# Changes to a minibinder against a lipocalin-like protein

The target is a lipocalin-like domain-containing protein from Chitinophagaceae.

Target sequence: MKHTFPFLLAALLLLAITSCSKSDDERGASTAVATSLRSGTWRVTTYSDNGADETTDFNSFTFIFTNSGTVTATNSILTANGTWSTGIDDSKHKLNLNFSSPAFFSEISEDWEIVSQSSTQVSLRHVSGGSGEIDLLVFQKN

Starting binder sequence: DNYEKLPEIEVVEEISEEEAKRLGIKKSEVRNYLKKRAMKTAAEKLEKNPAKVVDMKIEKDKNNPYKLTLYVTPLKPLSQQ

Predicted structure:
Amino acid sequence: MKHTFPFLLAALLLLAITSCSKSDDERGASTAVATSLRSGTWRVTTYSDNGADETTDFNSFTFIFTNSGTVTATNSILTANGTWSTGIDDSKHKLNLNFSSPAFFSEISEDWEIVSQSSTQVSLRHVSGGSGEIDLLVFQKN
Amino acid sequence: DNYEKLPEIEVVEEISEEEAKRLGIKKSEVRNYLKKRAMKTAAEKLEKNPAKVVDMKIEKDKNNPYKLTLYVTPLKPLSQQ
């Protein structure tokens, strides 16, 4: 009697589960975020400025993150251009954004801590120096 | 210079407390609602008189949380030669 078929199915299932979990754990949040952002277009679904909901400042924009480290945000009125990068700073996974214009894009041009992420969502936090204010920013894939 | 400075576009938006309640807009949401309306109005103005937008600024009314103003800074390309 050959019982290899049941063991093969169990092995494939175990490998799939292990492979999926292992890949996510081993990449780190900043590497995973960089991979996700390079694909597709993104929108802001949350922007909180020290507890004040300011989502509409940014939710009209479509964001495109390129492999070369540029980011554009476009709506019906204007296009904002900037740079992005990811990395680890002070033992925290970060998404760095730097928009040169318009002026109000300085609000999201920060060294953002990655709080959580998936292939379709990136949740960010920033603590303002001096004041200690906490800002939240969430990108959602379109 | 390859562009000409145009007058700033000013869009004033205001809603009464009663109208906000009738629309189901919470007090905490009014400012964001008005910002969205202001951006739509600015976009409509730019369709009529196309220009490159180089800045936006939102000013909250000090005495009236149910009013805000959007300022848009447009530039117009200069004609060649």

All structures and effects on binding described here are computed predictions, not measurements.

1. With L46I, in the binder's second helix, the predicted hold on the target loosens. The change moves the side chain's branch closer to the backbone. Neither the starting binder nor this variant is placed reliably on the target, so contacts cannot explain the result. The start remains the working design.

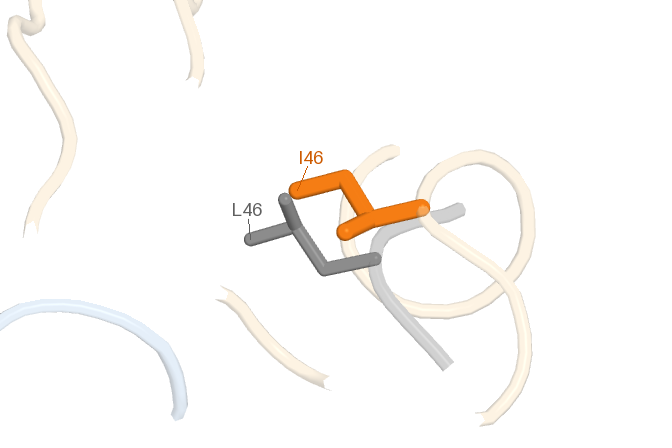
L46I, with the old binder overlaid on the new pose and no target residue near enough to draw; close-ups show old side chains in gray, new ones in orange and target residues in blue. Throughout, dashed lines are the polar contacts of just the one model drawn; the text goes by what most predictions agree on, which may be fewer bonds.

2. The verdict on K35I, in the same helix, is greatly improved predicted binding. The binder now takes a defined position, with I35 against target T56. Replacing a flexible, charged chain with a compact hydrocarbon plausibly suits the threonine's methyl group. This variant becomes the working design.

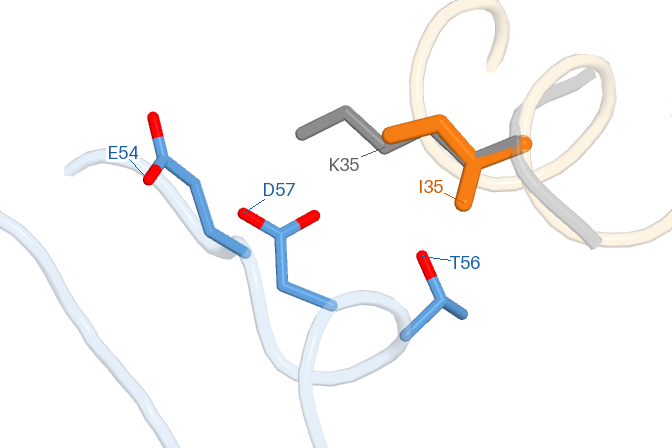
K35I with target E54, T56 and D57.

3. V54L, M56L and L68F together leave the predicted hold tighter. In the binder's third strand, position 54 still only grazes target P102, while position 56 keeps target L78 and F104 but gives up F61 and I77. Position 68, in the fourth strand, has no lasting target contact before or after.

The interface also rearranges. Binder N32 meets target D53, and binder D55 meets target A103 and hydrogen-bonds to the F104 backbone. Binder I35, M39 and A42 lose contact with target T56, D57 and I77, respectively. No single change can be credited, and all three are carried forward.

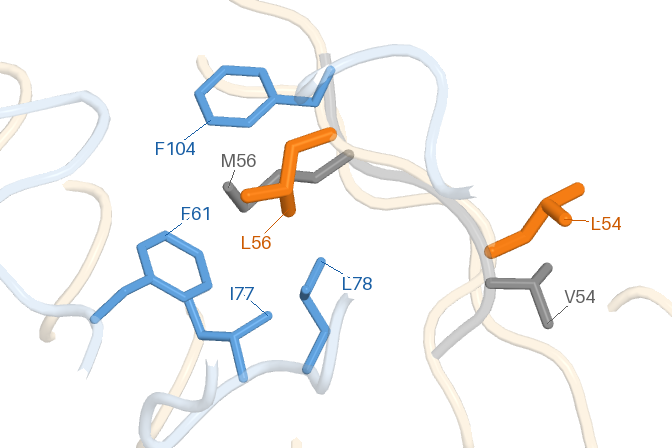
M56L and V54L with target F61, I77, L78 and F104.

4. With A43D, the modelled hold loosens sharply. Alanine, on the binder's second helix, lies at the edge of contact with target S76 and I77, whereas the variant has no dependable placement. A carboxylate so near I77 probably loses water without gaining a charged partner. Alanine stays.

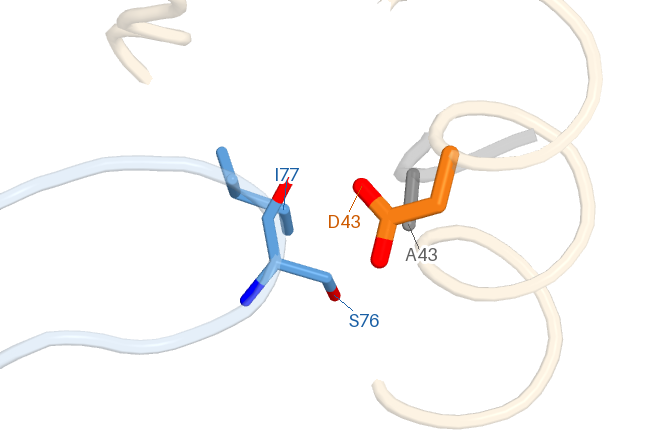
A43D overlaid on the working design's pose, with target S76 and I77.

5. The verdict on V53E is much reduced predicted binding. Valine, in the binder's third strand, rests against I77 and L78 of a target loop. With glutamate the complex becomes uncertain, as might be expected when a charge faces two hydrocarbon side chains. The change is dropped.

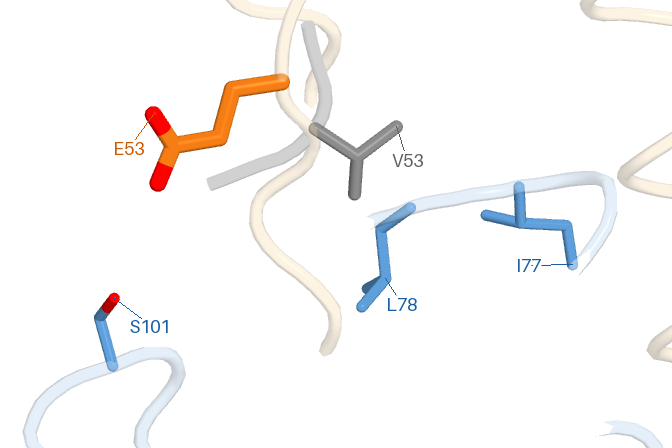
V53E overlaid on the working design's pose, with target I77, L78 and S101.

6. R31H leaves the computed hold far looser. The arginine extends from the binder's second helix to lie against target E54 and form a salt bridge with target D57. Histidine is shorter and mostly neutral, which may be why the variant finds no convincing position on this acidic patch. Arginine is retained.

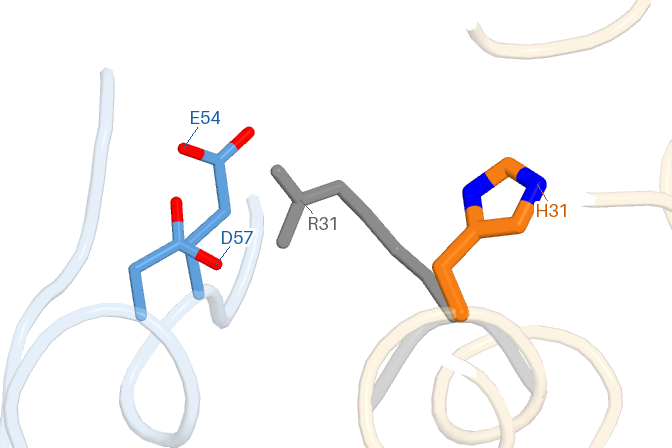
R31H overlaid on the working design's pose, with target E54 and D57.

7. With D55R, the predicted hold weakens greatly. Binder D55 sits against target P102 and A103 and hydrogen-bonds to the F104 backbone; with arginine, no reliable complex emerges. A short carboxylate can accept a hydrogen bond from a backbone amide, a role that a long, positive side chain is unlikely to fill. Aspartate stays.

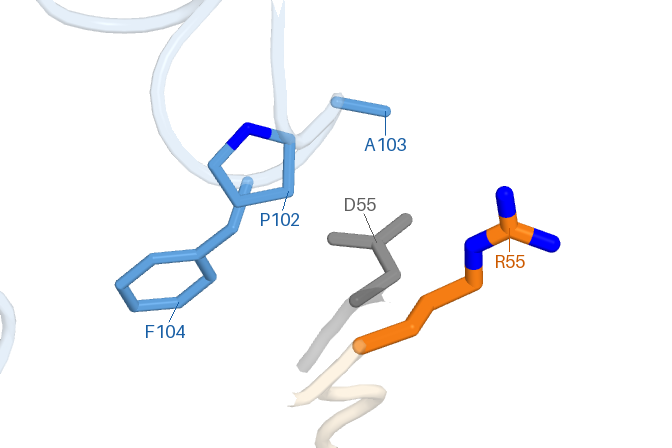
D55R overlaid on the working design's pose, with target P102, A103 and F104.

8. The verdict on L56A is a large fall in expected binding. Binder L56 contacts both L78 and F104 of the target. A lone methyl group presumably cannot span them, and the variant's placement is uncertain. The working design is unchanged.

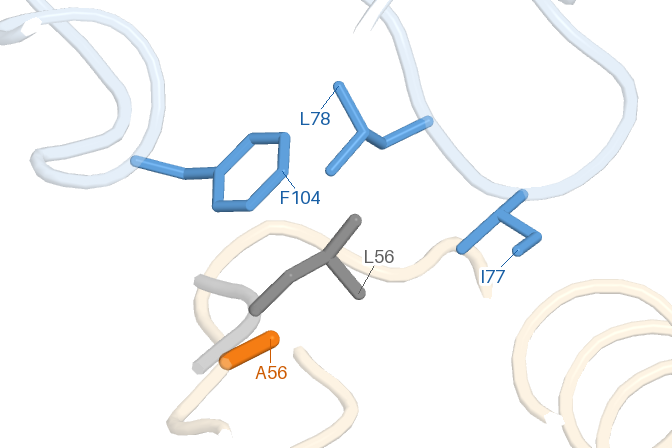
L56A overlaid on the working design's pose, with target I77, L78 and F104.

9. V53I leaves the predicted hold much looser. Isoleucine preserves the hydrophobic, branched character of the valine that meets target I77 and L78, yet the binder no longer docks convincingly. Together with V53E, this suggests that the site has little room for anything longer than valine, which is kept.

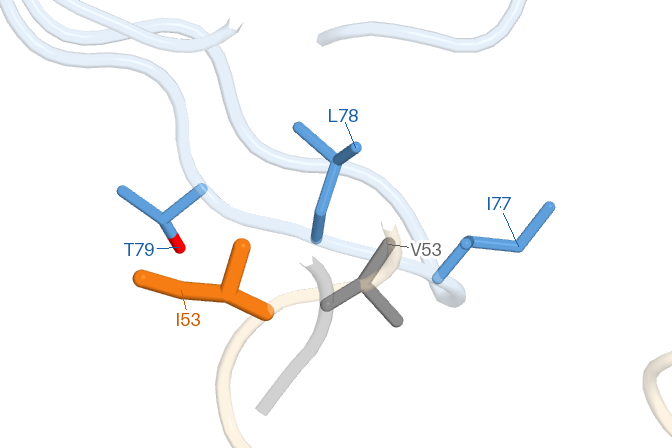
V53I overlaid on the working design's pose, with target I77, L78 and T79.

10. With M39L, the modelled hold slackens markedly. Methionine reaches from the binder's second helix to target I77, while leucine yields no trustworthy arrangement. Both are hydrophobic, so the difference may lie in the reach and flexibility of an unbranched chain. Methionine stays.

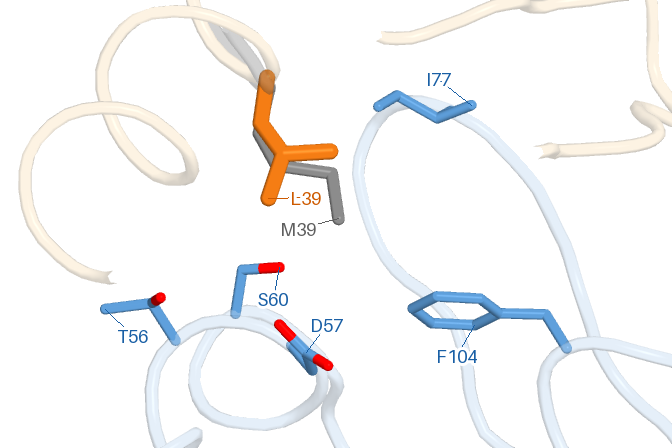
M39L overlaid on the working design's pose, with target T56, D57, S60, I77 and F104.

11. The verdict on K36R is essentially unchanged predicted binding. Lysine, on the binder's second helix, only brushes target T56, and arginine lies against it more fully. The charge is conserved and the closer contact brings no evident benefit, so the working design keeps lysine.

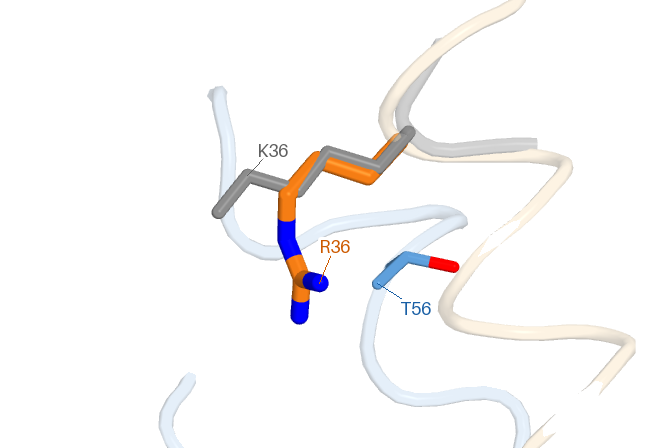
K36R with target T56.

12. L46F leaves the computed hold far looser. In the working design, binder L46 rests against target I77; with phenylalanine, the binder's position is no longer well defined. The rigid ring may be the wrong shape for a space that leucine fits. The change is set aside.

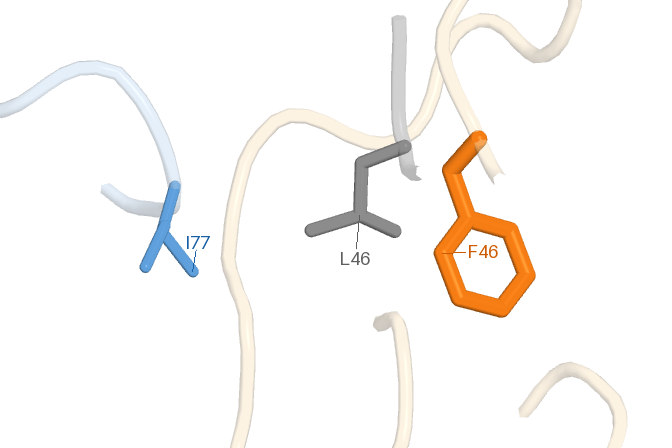
L46F overlaid on the working design's pose, with target I77.

13. With A43D, D55G and I58D together, the predicted hold loosens drastically and no dependable complex remains. Glycine removes the binder side chain beside target P102, A103 and F104. The aspartates put charges where binder A43 approached target I77 and binder I58 met target F104. A43D is already very damaging alone, so the cost of the other two is unknown. None is kept.

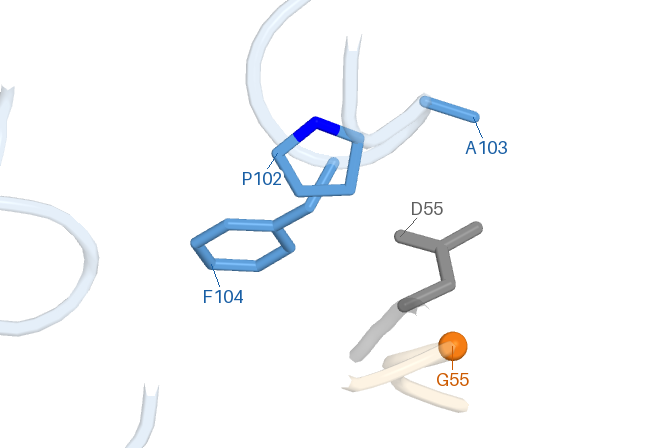
D55G overlaid on the working design's pose, with target P102, A103 and F104.

14. The verdict on R31E, L46Q and L56V together is severely reduced predicted binding, with no reliable placement. R31E turns the salt-bridge partner of target D57 into a like charge, L46Q brings a polar amide to target I77, and L56V shortens the side chain facing target L78 and F104. Each could contribute, but their effects cannot be separated. All are discarded.

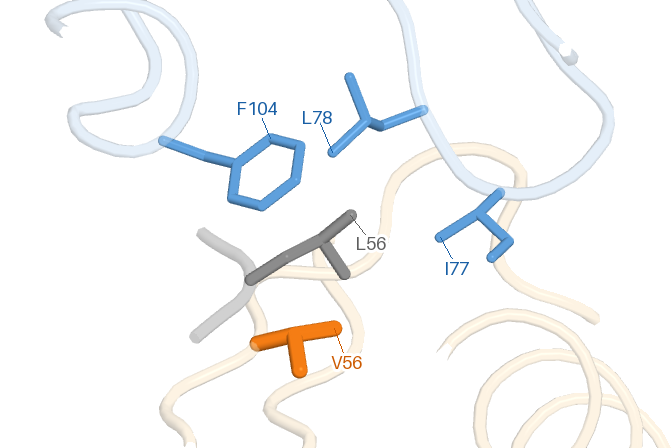
L56V overlaid on the working design's pose, with target I77, L78 and F104.

15. M39H, A43I and L56F together leave the modelled hold much looser, and the docking uncertain. Rings replace the aliphatic binder side chains that met target I77 (position 39) and target L78 and F104 (position 56), while position 43 grows beside target S76 and I77. Crowding is a plausible cause, though no one change can be blamed. The working design stands.

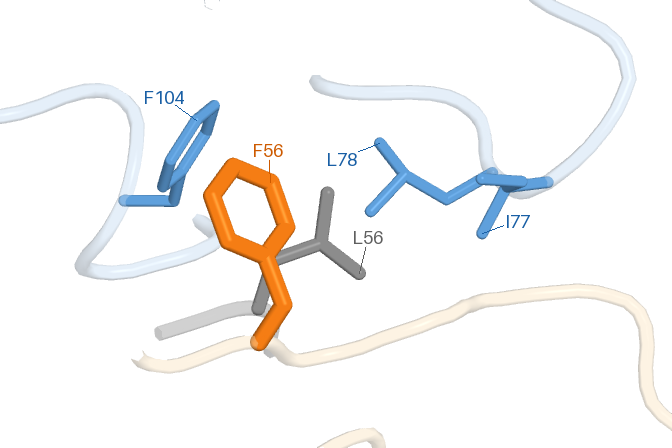
L56F overlaid on the working design's pose, with target I77, L78 and F104.

16. With I58Y, the predicted hold loosens greatly. Isoleucine, in the binder's third strand, contacts target F104, but tyrosine lies against target D57 and the whole binder shifts. Binder R31 and N32 gain hydrogen bonds to target T56 and N59, respectively, and binder I35 returns to T56. However, R31 leaves target E54, and N32 loses its hydrogen bonds to target D53. The larger, more polar ring seems to force a poorer fit that the new contacts do not repay. Isoleucine stays.

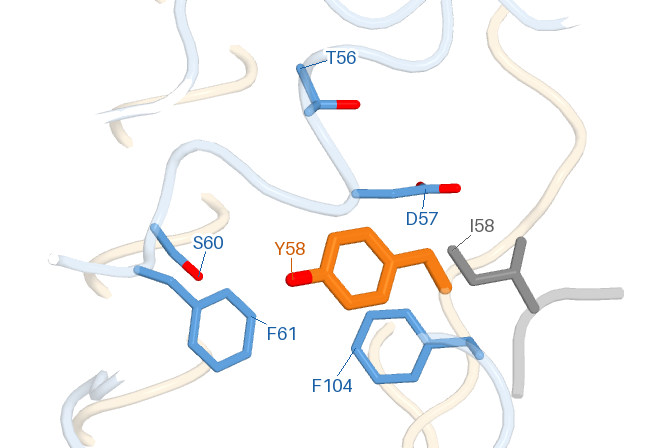
I58Y with target T56, D57, S60, F61 and F104.

17. The verdict on L56I is improved predicted binding. Isoleucine meets target L78 and F104 just as leucine does, and binder A42 regains contact with target I77. Since the two side chains are the same size, the different branching may let the binder's helix settle closer. The change is carried forward.

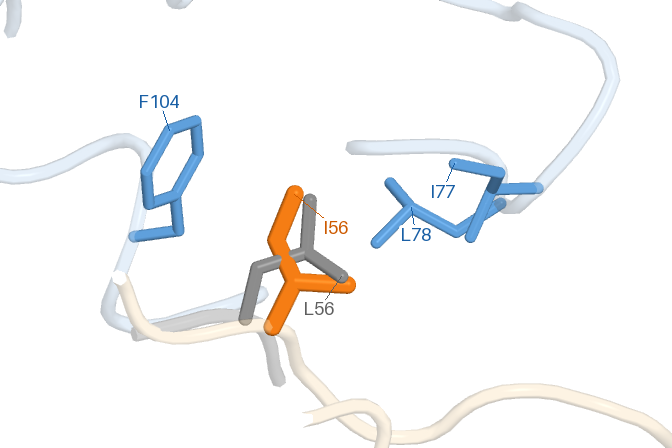
L56I with target I77, L78 and F104.

This last variant is the best design overall. It differs from the start by K35I, V54L, M56I and L68F, has a confidently modelled interface, and is predicted to bind far better.

Final binder sequence: DNYEKLPEIEVVEEISEEEAKRLGIKKSEVRNYLIKRAMKTAAEKLEKNPAKVLDIKIEKDKNNPYKFTLYVTPLKPLSQQ

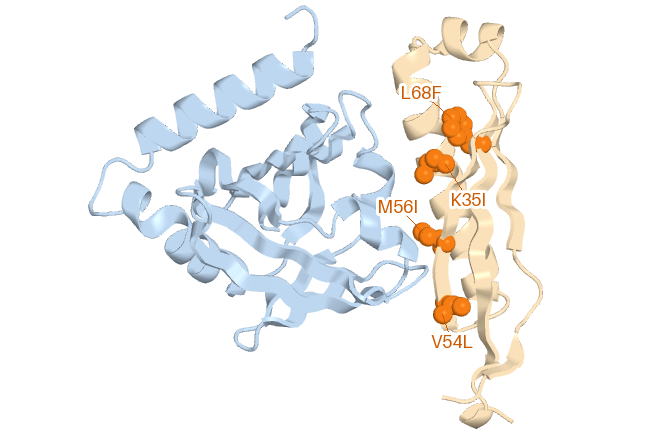
The final complex, with the target in pale blue, the binder in pale orange and side chains that differ from the start as orange spheres.

The predictions favor a binder that covers the target's hydrophobic I77, L78 and F104 with closely fitted nonpolar side chains. Binder M39, A42 and L46 meet I77 from the helix. From the strand, V53 meets I77 and L78, I56 meets L78 and F104, and I58 meets F104. Shape matters as well as hydrophobicity: methionine is preferred at 39, leucine at 46, valine at 53, and isoleucine at 56 and 58. Isoleucine at 35 accompanies the first defined complex, although its contact with target T56 does not persist.

The favored polar contacts flank this patch. A long, positive side chain at binder 31 pairs with target D57, binder N32 hydrogen-bonds to target D53 and T56, and a short acidic side chain at binder 55 engages the target's F104 backbone. The predictions argue against acidic residues at binder 43 or 53, aromatic rings at 46 or 58, alanine at 56, histidine at 31 and arginine at 55.